Binder design against a SpoU-type methyltransferase domain

The target was the tRNA/rRNA methyltransferase SpoU type domain-containing protein from the Parcubacteria group.

Target sequence: MLPGIKTGTPLICMSDIVVILHNIRSAHNVGSMFRTADAAGVRKIYLAGITPAPVDRLGRVREPFAKVALGAEGYVEWEKVCAAGPLLAALKRDHYKIFAVEQAKRAVPYYAASLGRRRGRAALVLGNEVRGLPAPVLRRADRILEIPMYGRKESLNVAVAFGIVLYHLRCAGIVHGTRAQKRS

Starting minibinder sequence: MSERVREAFRALVRAEGEEARREARRLAELLREEGPEYFPENQEYLVEILERFAAGEPVDLDWVENIADTYKEMPDGPLFDELYHFFRRR

In silico complex, binder last:
């Protein structure tokens, strides 16, 4: 679907999606998510807390990140931030709907989420591989999205969960455009 | 960040051996007592680093670096930079 956009289709027809990577531990996971974010047309990635940047203090590329990102850090805008709270407040003021990805009692299945019929603004929040997202961040979310688990495992790798939810949000926002391209 | 916490940071980064482990424990306690006001979403990770160090356990330098990079533009950024170098020496 998104390959058609590389032929000059304006991105103004797509929902604006930003991503908050909150206290992600693994540079490998961050690199994987950068590549997926580029593919899905994410506008910006915010690296909050202990989430590693693509490069260290000396500007050297982190090897675990580089192995999987394959240069995506040069295509997707990114920024380190101290704390998610002020960022989420600012995004809400700019009319971003905040989606947190987490297994929680009040979570809803990811496929119930929608940006509506018009171009929307979404901020997708992913948390620590072990601890998940803290309560203050979850309280700021407009929706908490979970991925239903039908097998014996209780959770997915954070980068895998990210891809599933991100592409749902991306594709739900451009369904009409995708169907038009397929009718050739 | 309170001046007591700043002083505890300085005490830790100047300390060596067993004294450094005691100072790390003290800083972790102060961070818990003061709560997350200054350090709302990352305090538990810094506390974990300090407690692992105090117990003689390995410290993940990438975490320390990421924390230091996050705060480098804040007034207390130099203290986090010194903390990173403190752990790097070990």
């Amino acid at each position: 679907m998104l390959p058609g956009i590389k032929t000059g289709t304006p991105l103004i027809c797509m929902s604006d999606i930003v991503v908050i990577l909150h206290n992600i531990r693994s540079a490998h996971n961050v690199g994987s998510m950068f590549r997926t974010a580029d593919a899905a047309g994410v506008r910006k990635i915010y690296l909050a807390g202990i989430t590693p940047a693509p490069v260290d203090r000396l500007g050297r590329v982190r090897e675990p990140f580089a192995k999987v990102a394959l240069g995506a850090e040069g295509y997707v805008e990114w920024e380190k931030v101290c704390a998610a709270g002020p960022l989420l407040a600012a995004l809400k003021r700019d009319h971003y709907k905040i989606f947190a990805v987490e297994q929680a009692k009040r979570a809803v299945p990811y496929y119930a989420a929608s940006l509506g019929r018009r171009r929307g603004r979404a901020a997708l929040v992913l948390g620590n591989e072990v601890r998940g997202l803290p309560a203050p961040v979850l309280r700021r979310a407009d929706r908490i999205l979970e991925i239903p688990m039908y097998g014996r495992k209780e959770s997915l790798n954070v980068a895998v969960a990210f891809g599933i939810v991100l592409y749902h949000l991306r594709c739900a926002g451009i369904v009409h455009g995708t169907r038009a391209q397929k009718r050739s | 960040m309170s001046e007591r916490v700043r002083e505890a940071f300085r005490a830790l980064v100047r300390a060596e051996g067993e004294e450094a482990r005691r100072e790390a424990r003290r800083l972790a306690e102060l961070l818990r007592e003061e709560g997350p006001e200054y350090f709302p979403e990352n305090q538990e990770y810094l506390v974990e680093i300090l407690e692992r160090f105090a117990a003689g356990e390995p410290v993940d330098l990438d975490w320390v670096e990421n924390i230091a990079d996050t705060y480098k533009e804040m007034p207390d950024g130099p203290l986090f930079d010194e903390l990173y170098h403190f752990f790097r020496r070990r």

All structures and binding outcomes here were predicted by computation, with no laboratory measurement behind them.

Mutant 1. Basically, E44D and T70S together left predicted binding about where it was in the starting design, which served as the reference. Binder E44, in helix 3, had lain against target R131 and formed a salt bridge with it, whereas the shorter aspartate only grazed that arginine. Binder T70, in helix 4, had hydrogen-bonded to target K80 and the backbone of G49 while resting on C82. Serine lost the K80 bond, kept the G49 and C82 contacts, and added hydrogen bonds to the backbone of target V81 and C82. Binder N66 also gained contact with target T51. Gains and losses may have cancelled, and neither substitution was kept.

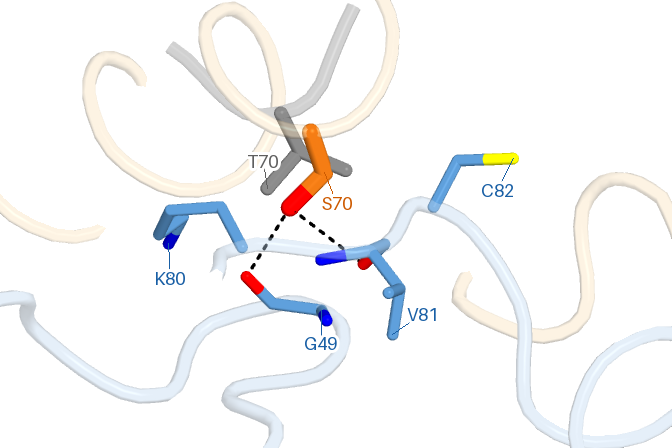
T70S beside target G49, K80, V81 and C82, with the old side chain in gray, the new one in orange and target residues in blue. Here and below, any dashes link polar atoms that lie close in one sampled model; the text goes by what most predictions agree on, which may be fewer bonds.

Mutant 2. With E44T, the predicted association of the binder with the target deteriorated. No reliable bound arrangement emerged, so the new contacts could not be read. Threonine lacks the charge with which glutamate had paired with target R131. Since aspartate had been tolerated in mutant 1 even without a salt bridge, a negative charge near this arginine may have mattered more than direct contact. The reference stood.

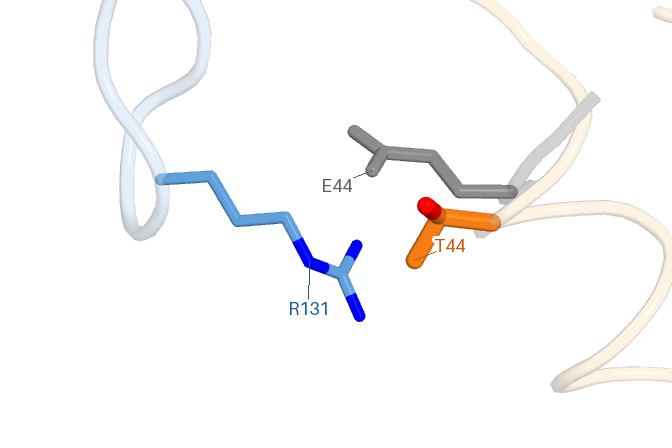
E44T shown with target R131.

Mutant 3. The substitution E65G tended to leave predicted binding alone. Binder E65, in helix 4, had lain against target D56 and R57, hydrogen-bonded to the R57 backbone and formed a salt bridge with R62. Glycine retained only a faint touch on R57. However, the glutamate had also held its negative charge close to that of target D56, so relief of that repulsion may have offset the lost contacts. A residue with many contacts need not contribute much overall. E65G was not carried forward.

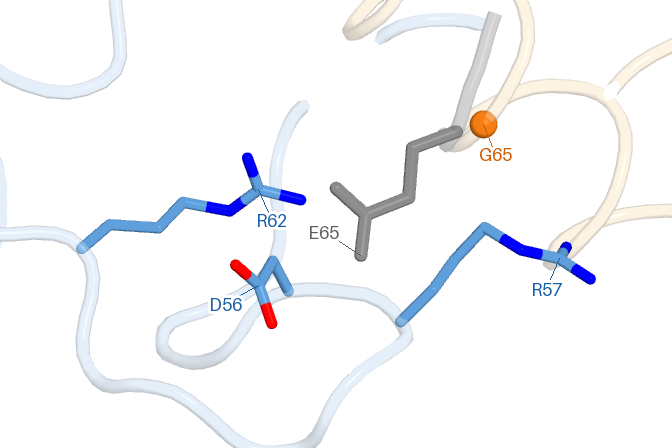
E65G shown with target D56, R57 and R62.

Mutant 4. Predicted affinity for E41Y was compromised. Binder E41 sat in a loop, nestled against target H22, A83 and A84. Its backbone hydrogen-bonded to target N23, and it made further hydrogen bonds to the backbone of A84 and G85. A carboxylate is well suited to accepting bonds from backbone amides at the start of a helix, and a bulky, neutral tyrosine probably could not take over that role. The mutant could not be placed on the target with confidence and was discarded.

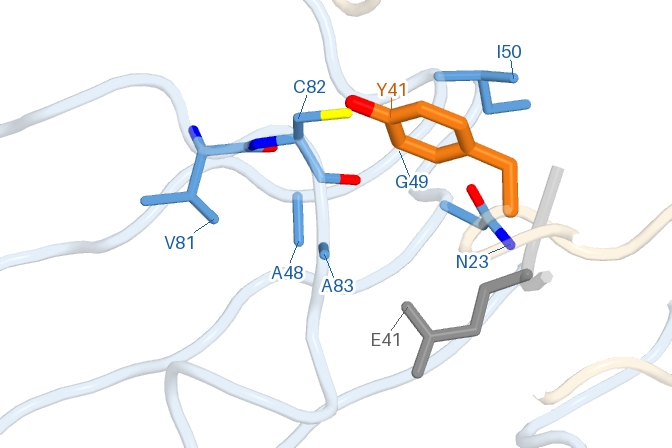
E41Y shown with target N23, A48, G49, I50, V81, C82 and A83.

Mutant 5. Introducing E48A and N66Y sharply lowered predicted binding and left the binder's placement uncertain. Binder E48, in helix 3, had supplied a second salt bridge to target R131, which alanine cannot form. Binder N66, in helix 4, had fitted against target I50 and P52 while hydrogen-bonding to R62 and the I50 backbone. A tyrosine ring may have been too large for a spot occupied by a compact amide. Either substitution could have caused the loss, and both were dropped.

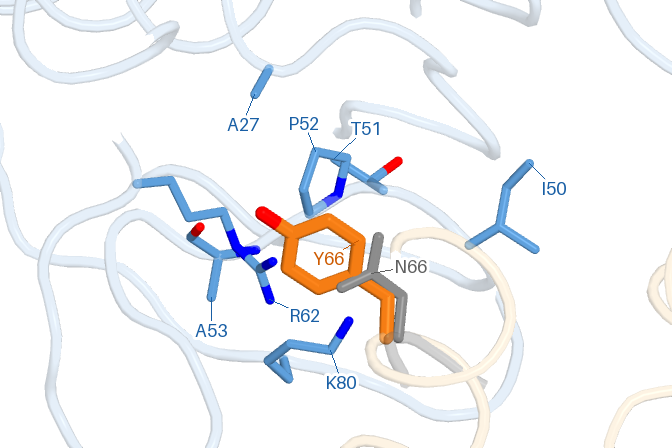
N66Y, with the mutant superimposed on the reference's pose, beside target A27, I50, T51, P52, A53, R62 and K80.

Mutant 6. Basically, Y71I pushed predicted binding downward. Binder Y71, in helix 4, had rested on target C82, and the mutant gave no dependable complex for comparison. Isoleucine is also hydrophobic, but it is shorter and branches next to the backbone, so it may have been a poor stand-in for the broad, flat ring. Tyrosine stayed in the reference.

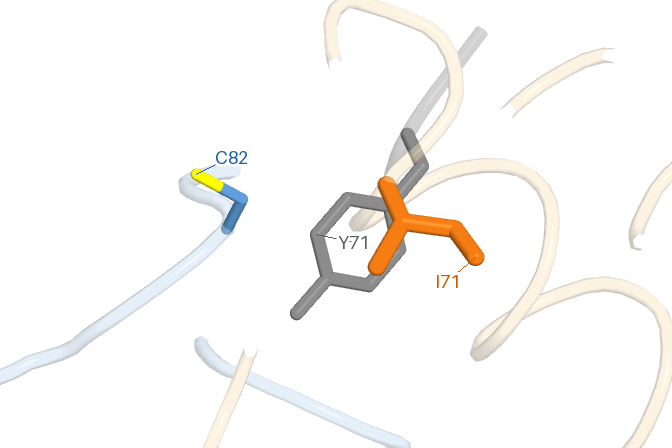
Y71I shown with target C82.

Mutant 7. With N66V, A68T and Y84R, the modelled association deteriorated greatly, and no trustworthy binding geometry was found. Valine removed the amide through which binder N66 had bonded to target I50 and R62. Binder A68, in helix 4, had only brushed target R57, while binder Y84, in helix 5, had lain against it. Arginine at position 84 could have repelled R57, and both valine and threonine are relatively poor helix formers. The effects could not be separated, although this was another loss involving N66. The reference was unchanged.

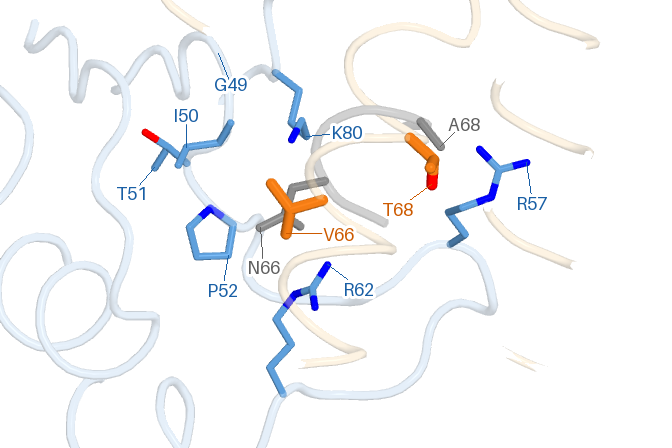
N66V and A68T shown with target G49, I50, T51, P52, R57, R62 and K80.

Mutant 8. The combination of Y45F, D69E and D81T tended to worsen predicted binding. Binder Y45, in helix 3, had sat among target N23, I50, N128 and R131, a largely polar setting that may suit its hydroxyl. Binder D69 in helix 4 and D81 in helix 5 had each formed a salt bridge with target R57. Glutamate kept the first charge on a longer arm, and threonine removed the second. Weaker pairing with R57 was one plausible cause, but the modelled complex was too uncertain to show it. None of the three was kept.

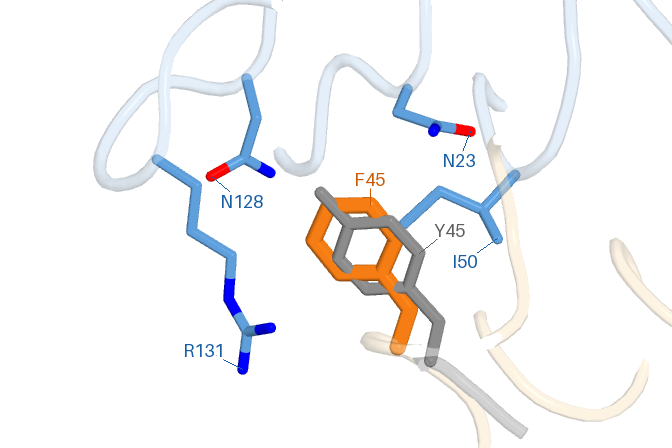
Y45F shown with target N23, I50, N128 and R131.

Mutant 9. Predicted affinity for E44N with Y45K was severely compromised, and the new contacts could not be determined. Both binder positions had lain against target R131. Asparagine removed the negative charge at 44, while lysine replaced the ring at 45 with a flexible, positive side chain. Together they probably made this face of helix 3 much less welcoming to an arginine, although their separate contributions were unknown. The starting design remained the reference.

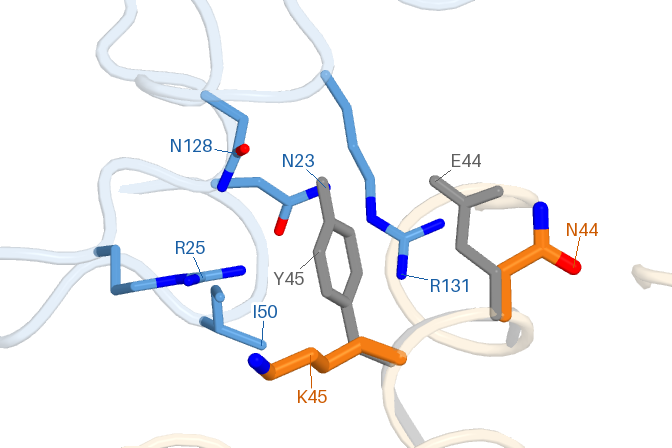
Y45K and E44N, with the mutant superimposed on the reference's pose, beside target N23, R25, I50, N128 and R131.

Mutant 10. Introducing E44D, D60Q and T70S greatly raised predicted binding. Binder D44 made only glancing contact with target R131, and S70 rested on target C82 without the hydrogen bonds of T70. Binder N66 gained contact with target T51, but the N42 hydrogen bond to target N23, the D62 salt bridge to target R62 and the E65 contact with target D56 disappeared. This mutant differed from mutant 1 only by D60Q, which therefore made the difference in this background. Yet position 60, in a binder loop, had no persistent target contact as either residue. The contacts did not explain the gain, which may have arisen indirectly through the loop's shape or charge. All three substitutions entered the new reference.

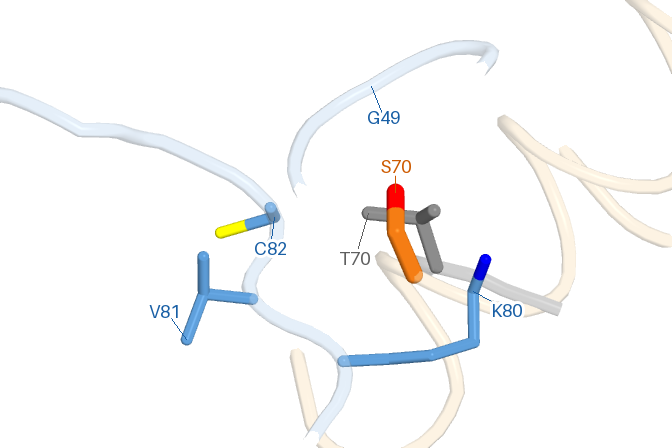
T70S shown with target G49, K80, V81 and C82.

Mutant 11. Basically, S70F pushed predicted binding steeply downward. Where serine had rested only on target C82, phenylalanine pressed against G49, K80, V81 and C82. New salt bridges joined binder E48 to target R25 and binder D69 to target K80, and binder N66 gained a hydrogen bond to the target T51 backbone. However, N66 no longer sat snugly against T51 and P52, and binder E41 lost its contact with target H22. The ring seemed to have shifted the binder out of its preferred seat, so that extra local contact came with a poorer overall fit. Serine was retained.

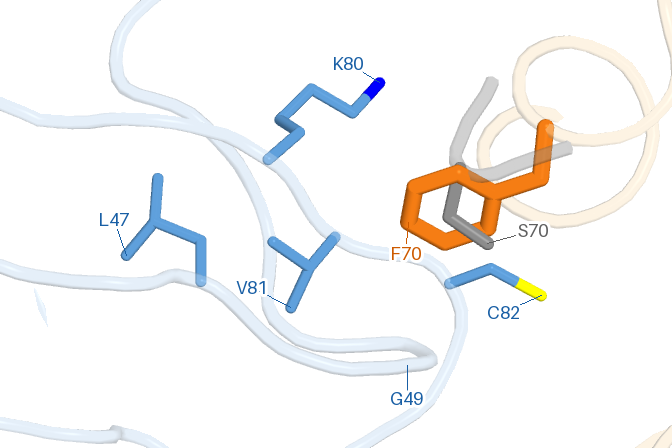
S70F shown with target L47, G49, K80, V81 and C82.

Mutant 12. With S70I, the predicted association deteriorated greatly, and no convincing complex was obtained. Binder position 70 lay against target C82 and had accommodated both serine and threonine, which are small and carry a hydroxyl. Isoleucine, like phenylalanine, is larger and nonpolar. The comparison suggested limited room close to the target backbone, perhaps with a preference for a polar group. The reference again kept serine.

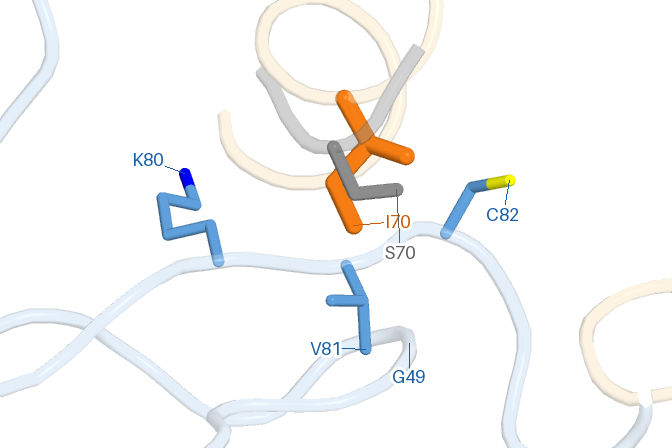
S70I shown with target G49, K80, V81 and C82.

Mutant 13. Together, Y45F, W63F and E65S tended to worsen predicted binding by a wide margin, leaving the bound position unresolved. Binder Y45 lost its hydroxyl near target N23, N128 and R131. Binder W63, in helix 4, had covered target R25 and I50, and phenylalanine offers less surface to both. Serine removed the salt bridge between binder E65 and target R62. Because glycine at 65 had been tolerated in the starting design, the aromatic substitutions were the likelier causes, but neither was tested alone. All three were dropped.

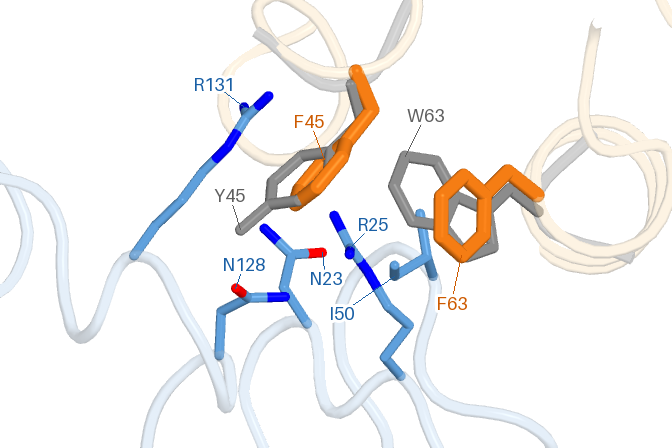
Y45F and W63F shown with target N23, R25, I50, N128 and R131.

Mutant 14. Predicted affinity for Y71L was severely compromised. Leucine still lay against target C82, as tyrosine had, but the neighboring binder S70 lost its own contact with that cysteine. This small change did not fully account for so large a loss. Taken with Y71I, it suggested that the tyrosine supplied a shape or support that these aliphatic side chains could not. The reference stood.

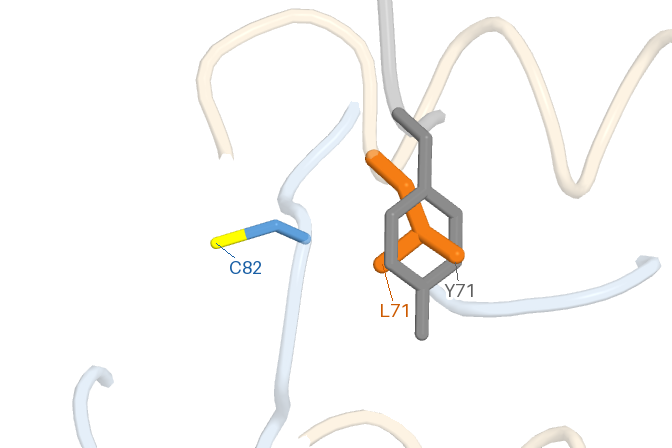
Y71L shown with target C82.

Mutant 15. Introducing E41V, W63E and M74W greatly lowered predicted binding, and the modelled complex was unreliable. Valine removed the carboxylate with which binder E41 had engaged the backbone of target A84 and G85, consistent with the loss seen for E41Y. Glutamate at binder position 63 might have attracted target R25, but it gave up the ring covering I50. Tryptophan put a rigid, bulky group where the flexible binder loop residue M74 had rested on target C82. Any of these could have contributed, and none was kept.

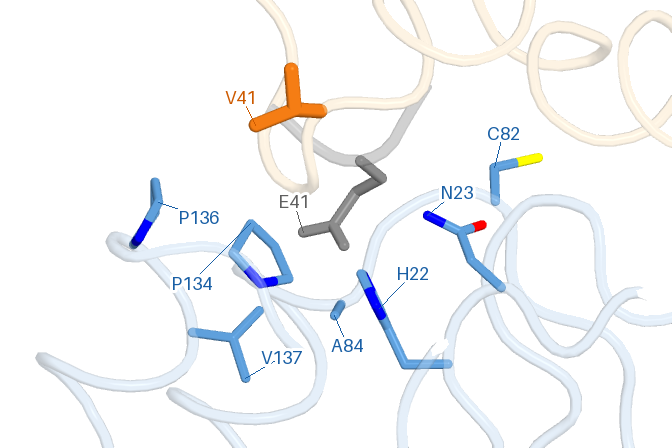
E41V shown with target H22, N23, C82, A84, P134, P136 and V137.

Mutant 16. Basically, V13A and I67L pushed predicted binding upward. Binder position 13, in helix 1, made no lasting target contact before or after. In helix 4, binder I67 had touched target I50, whereas leucine reached both I50 and G49. Binder N42 regained its hydrogen bond to target N23, D44 formed a salt bridge with target R131, and S70 bonded to the target G49 backbone, although the backbone bond from binder E41 to N23 was lost. Leucine branches farther from the backbone and may have seated the helix better, but a contribution from V13A could not be excluded. Both were carried into the new reference.

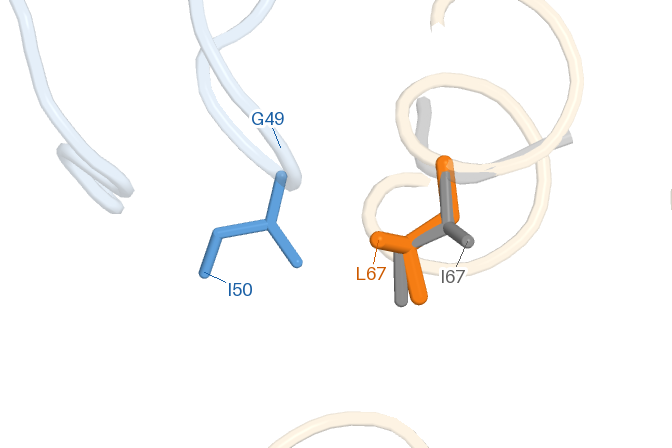
I67L shown with target G49 and I50.

Mutant 17. With P78D, the predicted association improved. Binder position 78, in helix 5, had no sustained contact with the target as either proline or aspartate. Elsewhere, binder E41 recovered its backbone hydrogen bond to target N23, while S70 lost its bond to the target G49 backbone. That exchange did not clearly explain the gain. The added negative charge may have complemented the arginine-rich target surface from a distance, or the helix may have adjusted slightly. This mutant became the reference.

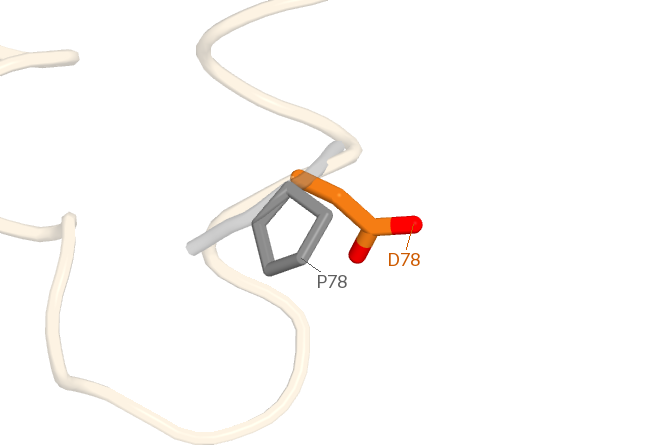
P78D, with no target residue near enough to be drawn.

Mutant 18. The pair D62Q and D69N tended to worsen predicted binding greatly, and the binder could not be positioned reliably. Both substitutions replaced an acid in helix 4 with a neutral amide. Binder D62 had only skimmed target R25, whereas D69 had lain against target R57 and K80 and formed a salt bridge with R57. Losing that bridge was the more obvious explanation, although the charge at 62 could also have mattered. Neither substitution was kept.

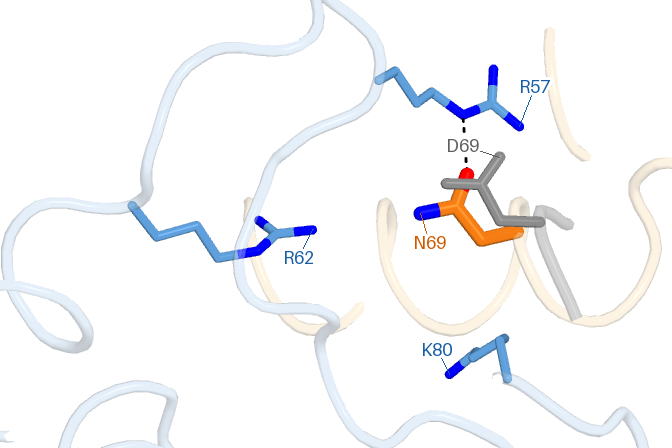
D69N shown with target R57, R62 and K80.

The best design overall was mutant 17, which carried V13A, E44D, D60Q, I67L, T70S and P78D. It was predicted to bind far better than the starting design, with a confidently modelled interface.

Final sequence: MSERVREAFRALARAEGEEARREARRLAELLREEGPEYFPENQDYLVEILERFAAGEPVQLDWVENLADSYKEMPDGDLFDELYHFFRRR

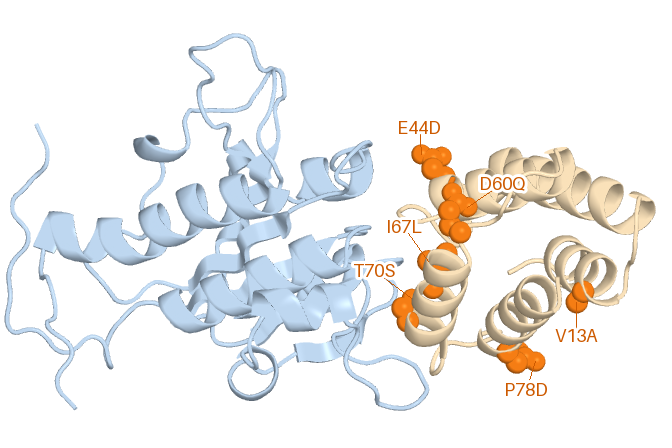
The whole final complex, with the target in pale blue, the binder in pale orange and side chains that differ from the start as orange spheres.

The predictions favored a binder that met this target's arginines with acids. Binder D44 and E48 paired with target R131, while D69 and D81 paired with target R57, supported by binder Y84. In the loop before helix 3, glutamate was preferred at binder position 41, where it engaged target H22 and the backbone of A84 and G85, with binder N42 bonding to target N23 and C82.

Around target I50, the favored binder residues were aromatic Y45 and W63, a compact amide at N66 and leucine at 67, although these preferences came from combined substitutions. Around target C82, single substitutions gave firmer evidence for a small hydroxyl-bearing residue at 70 and for tyrosine at 71, with binder M74 alongside. Binder position 65 appeared more forgiving, and Q60 and D78 improved predicted binding without steady contact with the target.

The predictions argued against bulky nonpolar residues at 70, aliphatic replacements for Y71 and loss of the acid at 41 or 44. More tentatively, they disfavored replacing N66, shrinking the rings over target I50, and removing negative charge or adding positive charge beside target R57 and R131.